# Shaping an antibody Fv against an Ilumatobacter repeat protein

The target is the tetratrico peptide repeat group 5 domain-containing protein from Ilumatobacter.

Target sequence: MNVVDTEIAELRSEVERNPNDSFLRCNLAQLLASVGDHQAAMLHLGAAMQHARGPVAAGCVVAAIRIVTDDYARLWQLPAPSPDVALLSA

Starting Fv, numbered sequentially along each chain: VH: EVQLVESGGGVVQPGGSLRLSCVASGFSKYHLNMNWVRQAPGKGLEWVAFVMQNPDVSYYAESVRGRFTISRDDSKNTVFLQMDSLRPEDTAIYYCAKNATDGEVQSSLNILLHWGQGTLVTVSS VL: QSALTQPASVSGSPGQSITISCTGTSSDLGDYDYVSWYRQHPGEAPKAIIFDVSKRLSGISNRFSGSKFGNTASLTISGLQAEDEADYYCAADTDDDQTLFGGGTKVTVL

Structure prediction before any mutation:
Amino acid sequence: MNVVDTEIAELRSEVERNPNDSFLRCNLAQLLASVGDHQAAMLHLGAAMQHARGPVAAGCVVAAIRIVTDDYARLWQLPAPSPDVALLSA
Amino acid sequence: EVQLVESGGGVVQPGGSLRLSCVASGFSKYHLNMNWVRQAPGKGLEWVAFVMQNPDVSYYAESVRGRFTISRDDSKNTVFLQMDSLRPEDTAIYYCAKNATDGEVQSSLNILLHWGQGTLVTVSS
Amino acid sequence: QSALTQPASVSGSPGQSITISCTGTSSDLGDYDYVSWYRQHPGEAPKAIIFDVSKRLSGISNRFSGSKFGNTASLTISGLQAEDEADYYCAADTDDDQTLFGGGTKVTVL
């Protein structure tokens, strides 16, 4: 298991023990996005927004959402692949 | 046991610079979110700055924006406050203060639960 | 810089109750229940005592209670004791993702 996969596993455990901790979920979401799992990242950010208590926590979750969605949009700006590759991108 | 230790305070002339450090222990490496709060002699508390880990964002009080920079070194569990263009009004005890985690306080992460003992910054000509 | 207004001082005799007010705007305080209270004894760092308007931190006596109505939060100390002599600060998170402290209230036990 590489370093990022180990960190994802550790952070999932931290989130399971502290499910209302919006900062932990923001951390996990960014790691998931870094390995291309933007769907799971956004699910964690949705849960983080639900549990955010106060303007500081909510602002931090909004910032994380912007970072993950901007990263996803950047991947779609790559040069157009051949038709075969485009069909595999989902 | 959670501990926060500030260092780097001292005496400096107006226009000078100082760099404060806050070494944190007793936290998960995934919870290095930190505040600086200052207290001028005989005065009240003033929030100065906040930094969080992932996303990497920082916030500043308007009184220090553009002059102070908060940063962190996650490998050393250390948060810094770089203070440039110092003014006599910046004279204060500077505390680092850490927000509560969900495991410590179930309903609010905005409470400053952990405080260091502070480091004195004196800006005088 | 503080948008939260507290009285400069409040005093009471041992055994009495005192109340410290903390007033802000609707955007700084009234619209949210993110009010906390800190106690600071001379020469010491502040210590959190109340969060979310009315919830006591672990180890804080039930003589301390908090409330909020409209744009004003209140900290009440009942059964006043000598150790309660300290400075007290309210704090709130604002719409602009900043933490605001009140100006502080010195509590004197007569």
């Amino acid at each position: 298991m590489n370093v990022v996969d180990t960190e994802i596993a550790e952070l999932r455990s931290e989130v399971e023990r502290n499910p209302n901790d919006s900062f932990l979920r923001c951390n996990l979401a960014q790691l998931l996005a870094s390995v291309g799992d933007h769907q799971a990242a956004m699910l964690h950010l949705g849960a983080a927004m639900q549990h955010a208590r106060g303007p500081v926590a909510a602002g931090c979750v909004v910032a994380a959402i912007r970072i993950v969605t901007d990263d996803y949009a950047r991947l779609w700006q790559l040069p157009a692949p051949s038709p075969d590759v485009a069909l595999l991108s989902a | 046991e959670v501990q926060l230790v500030e260092s780097g305070g001292g005496v400096v002339q107006p226009g000078g610079s100082l760099r404060l450090s806050c070494v944190a222990s007793g936290f998960s490496k995934y919870h290095l979110n930190m505040n600086w709060v200052r207290q001028a002699p005989g005065k009240g508390l003033e929030w100065v700055a906040f930094v969080m880990q992932n996303p990497d964002v920082s916030y500043y009080a308007e009184s220090v924006r553009g002059r102070f920079t908060i940063s962190r070194d996650d490998s050393k569990n250390t948060v810094f406050l770089q203070m440039d263009s110092l003014r006599p009004e910046d004279t204060a005890i500077y505390y680092c203060a850490k927000n509560a985690t969900d495991g410590e306080v179930q309903s609010s992460l905005n409470i400053l639960l952990h405080w260091g003992q502070g480091t004195l910054v004196t800006v005088s000509s | 810089q503080s948008a939260l207004t507290q009285p400069a001082s409040v005093s009471g005799s041992p055994g009495q109750s005192i109340t410290i007010s903390c007033t802000g705007t609707s955007s700084d305080l009234g619209d949210y229940d993110y009010v906390s209270w800190y106690r600071q004894h001379p020469g010491e760092a502040p210590k959190a005592i109340i969060f979310d308007v009315s919830k006591r931190l672990s180890g804080i006596s039930n003589r301390f209670s908090g409330s909020k109505f409209g744009n004003t939060a209140s900290l009440t100390i009942s059964g006043l004791q000598a150790e309660d002599e300290a400075d007290y600060y309210c704090a709130a998170d604002t719409d602009d993702d900043q933490t605001l402290f009140g100006g502080g209230t010195k509590v004197t036990v007569l």

Every structure and outcome here comes from computational prediction, and no affinity has been measured.

## The VL loops

Checked in silico, VL Y34→F looks like a wash. The replacement removes a hydroxyl from CDR-L1, but neither this candidate nor the starting Fv can be placed reliably on the target, so there are no contacts to compare. The starting Fv remains the parent, the best design so far, from which the next candidate is made.

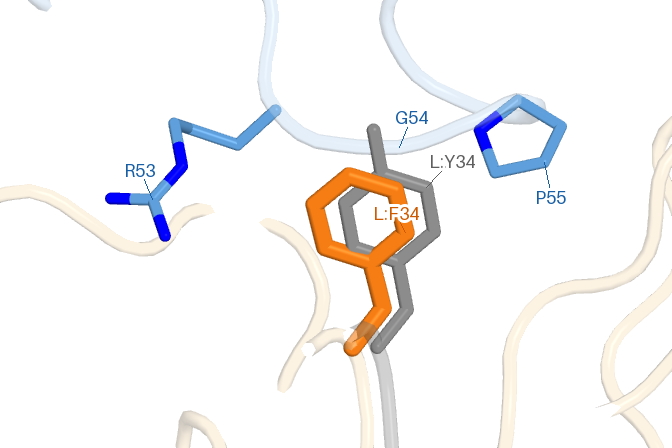
VL Y34→F near target R53, G54 and P55, with the old side chain gray, the new one orange and target residues blue. Only one of the repeated predictions is pictured each time, with dashes for its possible hydrogen bonds; only those that persist from model to model count as bonds in the text.

Grafting VL D97→F onto the parent improves its predicted grip. A defined complex emerges, with the new CDR-L3 ring resting on target V56 and G59. Aspartate is costly to bury, whereas phenylalanine can cover a valine and the backbone exposed at a glycine, so it probably supplies a nonpolar anchor. This candidate becomes the parent.

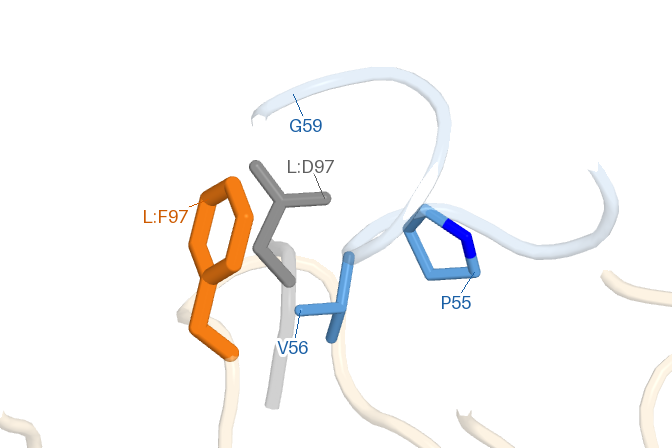
VL D97→F with target P55, V56 and G59.

## The VH loops

If the binder undergoes VH Y30→R, its complex is expected to form less readily. The CDR-H1 tyrosine lies against target E10, L11 and E14 and hydrogen-bonds to E10, while its backbone bonds to target N27. With arginine, the model finds no convincing placement. A positive charge might seem suited to the glutamates, but apparently cannot stand in for the ring's packing.

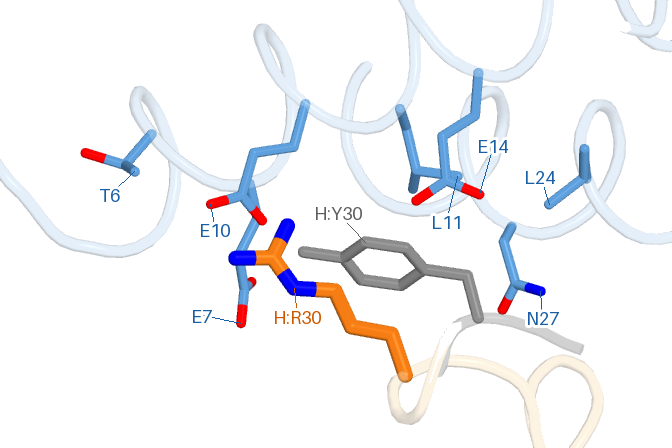
VH Y30→R, laid onto the parent's pose, with target T6, E7, E10, L11, E14, L24 and N27.

Benchmarked against the parent, VH Q53→N + VH N54→A + VH G103→A ranks higher for predicted binding. In CDR-H2, position 54 gives up a hydrogen bond to target N27 and contact with Q30, yet still sits against N27. VH 53 only grazes N27 before and after, and VH A103 in CDR-H3 now brushes target N18.

Elsewhere, VH Y30, H31 and P55 gain packing on target N27, L24 and C60 respectively, while VH F50 leaves target V56. The loops may be settling more snugly, though no single replacement can take the credit. All three are carried forward.

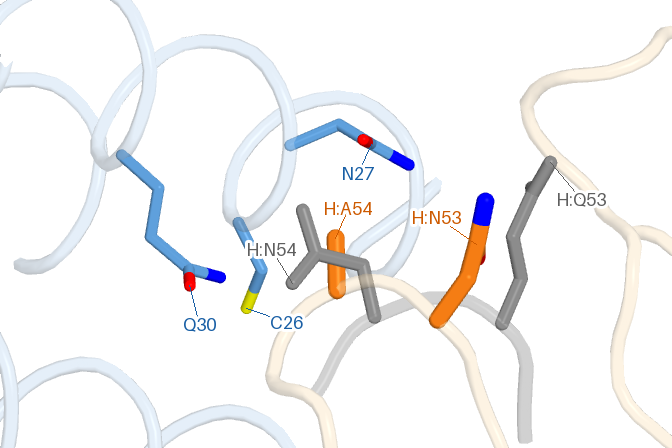
VH Q53→N + VH N54→A with target C26, N27 and Q30.

VH N110→Q is annotated as reducing predicted affinity. The CDR-H3 asparagine hydrogen-bonds to the backbone of target R53, whereas glutamine merely skims R53, G54 and P55. VH S107 picks up a backbone bond to R53, but VH Y30 loses its hold on target N27, and VH H31 leaves target F23. The extra methylene probably puts the amide out of register.

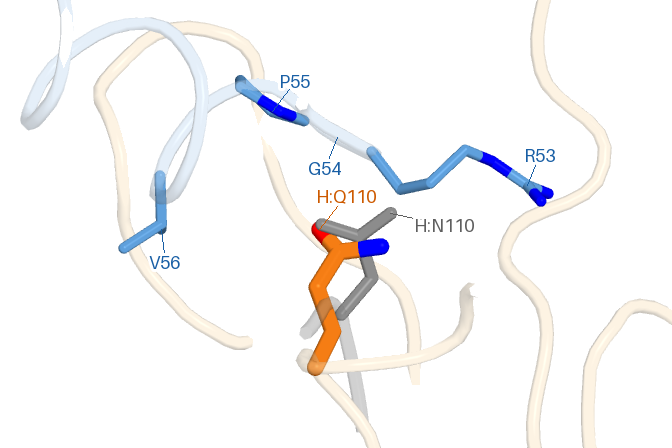
VH N110→Q with target R53, G54, P55 and V56.

In the VH Y30→N candidate, modelled recognition of the target is poorer. Asparagine keeps contact with target L11 and the backbone bond to N27, and trades the hydrogen bond to E10 for one to E14. Packing on E14 and N27 disappears, as does that of VH H31 on target F23. A new hydrogen bond seems not to compensate for losing a broad ring.

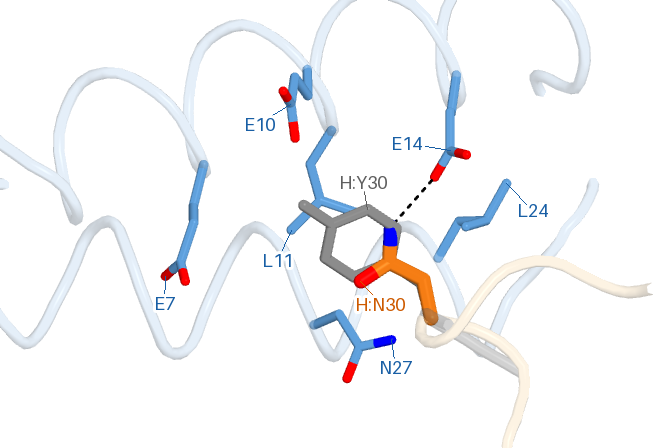
VH Y30→N with target E7, E10, L11, E14, L24 and N27.

Checked in silico, VH D102→L looks like a severe downgrade. The CDR-H3 aspartate fits against target N20 and D21, and with leucine there is no dependable docking. The two side chains are similar in shape, which suggests that this polar target loop needs a polar neighbour.

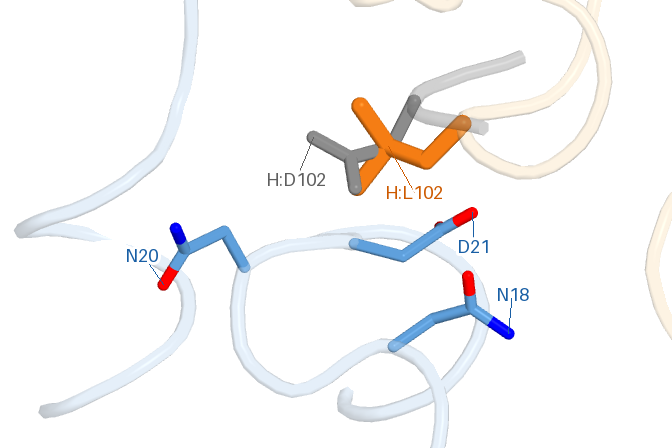
VH D102→L with target N18, N20 and D21.

## Contacts across VH and VL

Grafting VH A54→S + VL Y34→K onto the parent loosens its predicted grip. VH A54 rests on target N27, while VL Y34 covers target R53, G54 and P55 and bonds to the G54 backbone. The candidate has no well-defined complex. Lysine beside R53 could be repelled, but its effect cannot be separated from the serine's.

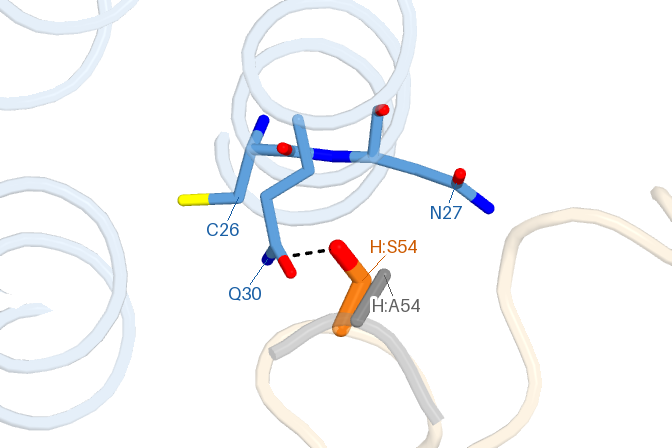
VH A54→S with target C26, N27 and Q30.

With VH Y30→H + VH S107→G, the complex is expected to form less readily. Histidine touches target E7 and L11 and keeps the backbone bond to N27, but lacks the bond to E10. VH 107 makes only glancing contact either way. Nearby, VH S108 and N110 gain contacts along target R53 to V56, while VH L109 leaves target A57. Either the smaller ring or a more flexible CDR-H3 could be responsible.

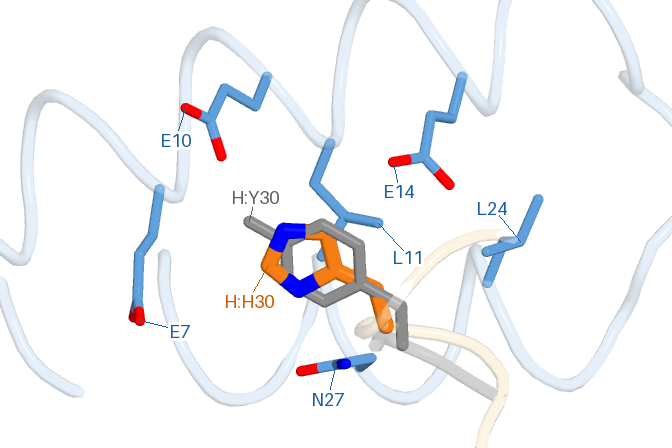
VH Y30→H with target E7, E10, L11, E14, L24 and N27.

Benchmarked against the parent, VH D102→L + VL D93→A ranks far lower for predicted binding. The VH aspartate meets target N20 and D21, and the VL aspartate meets target P55 and V56. Without them, no reliable pose emerges. Since the leucine alone already causes a large drop, this says little about VL 93.

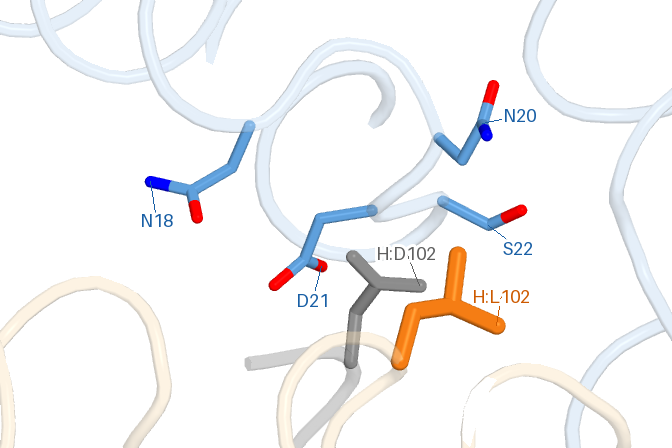
VH D102→L with target N18, N20, D21 and S22.

The computed annotation for VH S28→R is affinity-reducing. The CDR-H1 serine hydrogen-bonds to target E14. Arginine lies against E14 and forms salt bridges with it and E10, yet VH H31 loses its bond to target D21. Exposed salt bridges often yield little once desolvation and lost flexibility are paid for, which may be the case here.

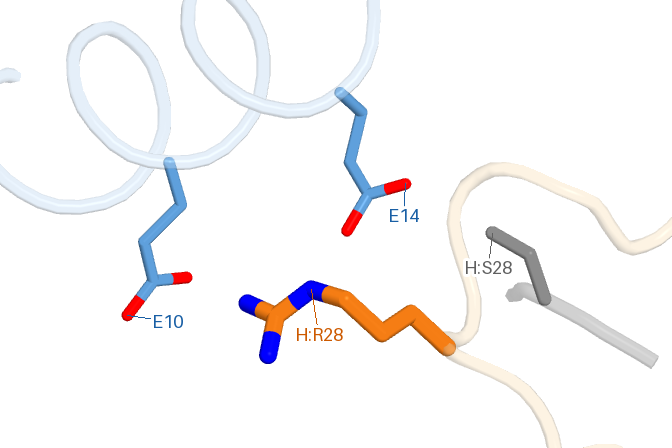
VH S28→R with target E10 and E14.

In the VL T94→V candidate, predicted recognition is poorer. Both CDR-L3 side chains hardly reach target P55, so the direct contacts do not explain the result. Removing the hydroxyl may act indirectly, since VH D102 loses packing on target N20, and VL Y34 on target R53.

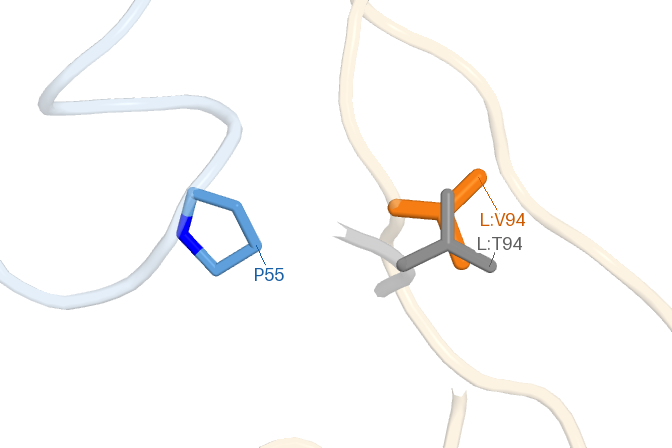
VL T94→V with target P55.

Checked in silico, VH Y30→W + VL Y34→L + VL T94→N comes out about even. Tryptophan loses the bond to target E10 but spreads across E7, L11, L24, N27 and L31. Leucine keeps contact with target R53 and G54 while giving up P55 and the G54 bond, and VL 94 stays peripheral.

VH P55 and VL Y32 gain packing on target C26 and P55 respectively, while VH S28 loses its bond to target E14 and VH H31 leaves target F23. Gains and losses may cancel, and the parent stays.

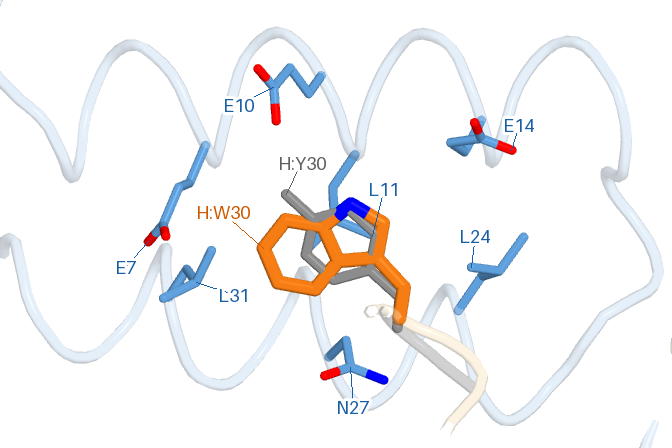
VH Y30→W with target E7, E10, L11, E14, L24, N27 and L31.

## Around target R53 to V56

Grafting VH N99→Y onto the parent tightens its predicted grip. The CDR-H3 asparagine has no persistent contact, whereas tyrosine reaches target V56. VL F97 also gains target C60, and VL D95 takes over from VL D93 against target P55. The larger ring plausibly fills space beside an already useful nonpolar patch. This candidate becomes the parent.

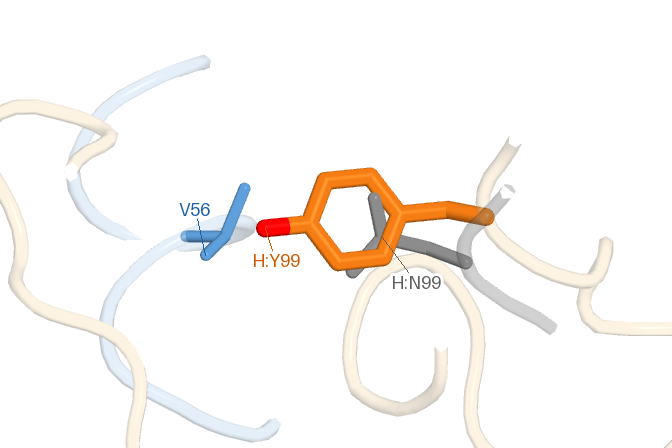
VH N99→Y with target V56.

If the binder undergoes VH S107→G alone, its complex is expected to form less readily. In this parent the serine hydrogen-bonds to target R53, which glycine scarcely contacts. The backbone bond from VH D102 to target D21 also goes, along with the newly gained contacts of VL D95 and F97. Serine probably both supplies a polar contact and steadies CDR-H3.

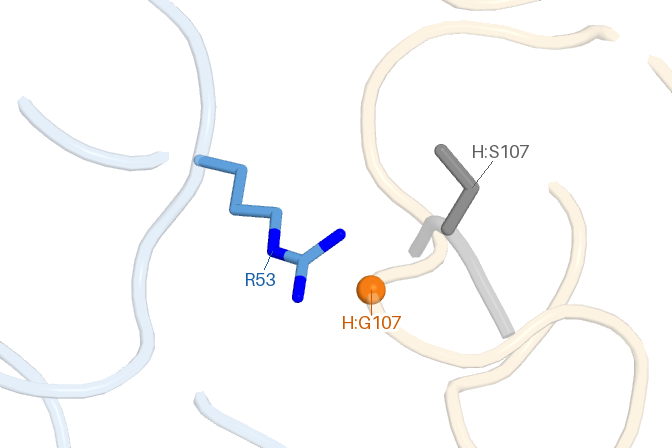
VH S107→G with target R53.

Benchmarked against the parent, VL D52→E + VL D95→Q ranks higher for predicted binding. Position 52 in CDR-L2 loses its salt bridge to target R53, while position 95 in CDR-L3 moves from target P55 to L88. VH P55 gains packing on target I67, and VH S108 bonds to target D21. The wider footprint may outweigh the salt bridge, though neither replacement is tested alone. Both are carried forward.

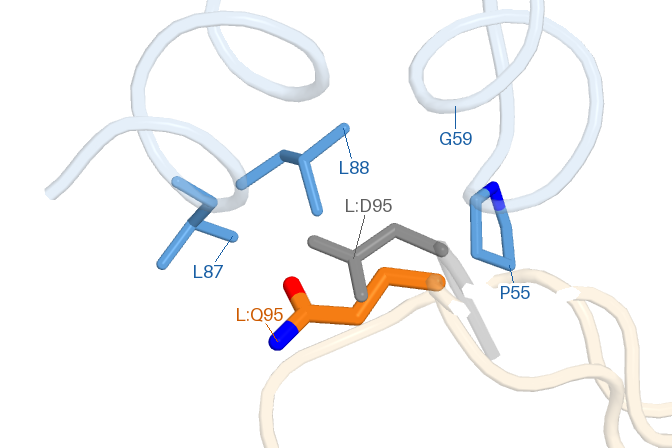
VL D95→Q with target P55, G59, L87 and L88.

VH S58→Q + VL Y34→F + VL T94→D is annotated as reducing predicted affinity. In the parent, VL Y34 covers target R53, G54, P55 and D84 and hydrogen-bonds to D84, whereas phenylalanine keeps only R53. VH 58 has no lasting contact either way, and VL 94 remains marginal.

The pose shifts: VH S28 loses target E14, VH M52 loses target C60, and VH Y30 swaps packing on target E10 for N27. The missing hydroxyl is a plausible cause, but the other replacements may contribute. The parent is retained.

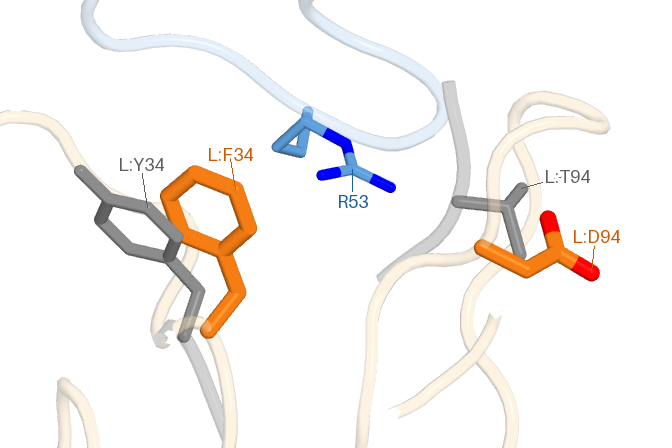
VL Y34→F + VL T94→D with target R53, the old binder laid onto the new pose.

## The whole interface

The best design carries VH Q53→N + VH N54→A + VH N99→Y + VH G103→A + VL D52→E + VL D95→Q + VL D97→F. It ranks far above the start for predicted binding, and its interface is modelled with confidence.

Final Fv: VH: EVQLVESGGGVVQPGGSLRLSCVASGFSKYHLNMNWVRQAPGKGLEWVAFVMNAPDVSYYAESVRGRFTISRDDSKNTVFLQMDSLRPEDTAIYYCAKYATDAEVQSSLNILLHWGQGTLVTVSS VL: QSALTQPASVSGSPGQSITISCTGTSSDLGDYDYVSWYRQHPGEAPKAIIFEVSKRLSGISNRFSGSKFGNTASLTISGLQAEDEADYYCAADTQDFQTLFGGGTKVTVL

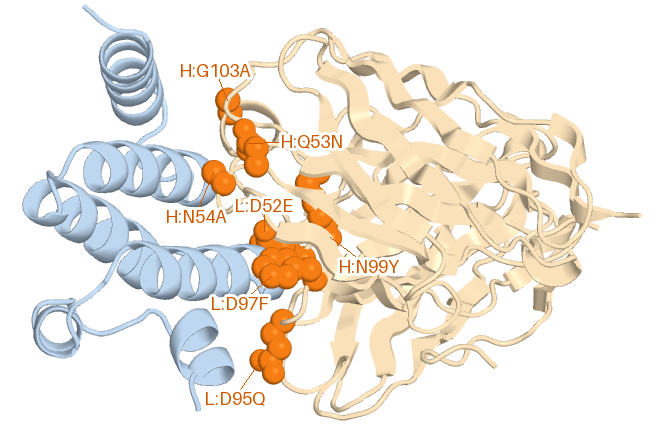
The final complex, with the target pale blue, the binder pale orange and side chains that differ from the start as orange spheres.

The predictions favor nonpolar cover for the target helix around V56, G59 and C60. Aromatic rings at VL 97 and VH 99 each help as single replacements. VH M52, P55 and L109 extend this cover to target F23, A57, A63 and I67, while VL Y32 and Q95 reach target L87 and L88.

At VH 30 they favor a large aromatic against target E7, E10 and L11: tyrosine, or possibly tryptophan, which is tested only in combination. Around these rings they favor short polar residues, with VH S28 at target E14, VH D102 and S108 at the target N20–D21 loop, and VH S107 and N110 near target R53. VL T94 is worth keeping, as is probably VL Y34 with its bond to target D84.

The predictions argue most strongly against leucine at VH 102, and also against lengthening VH 110, glycine at VH 107, and arginine at VH 28 or 30. On this target, close fit appears to count for more than added salt bridges.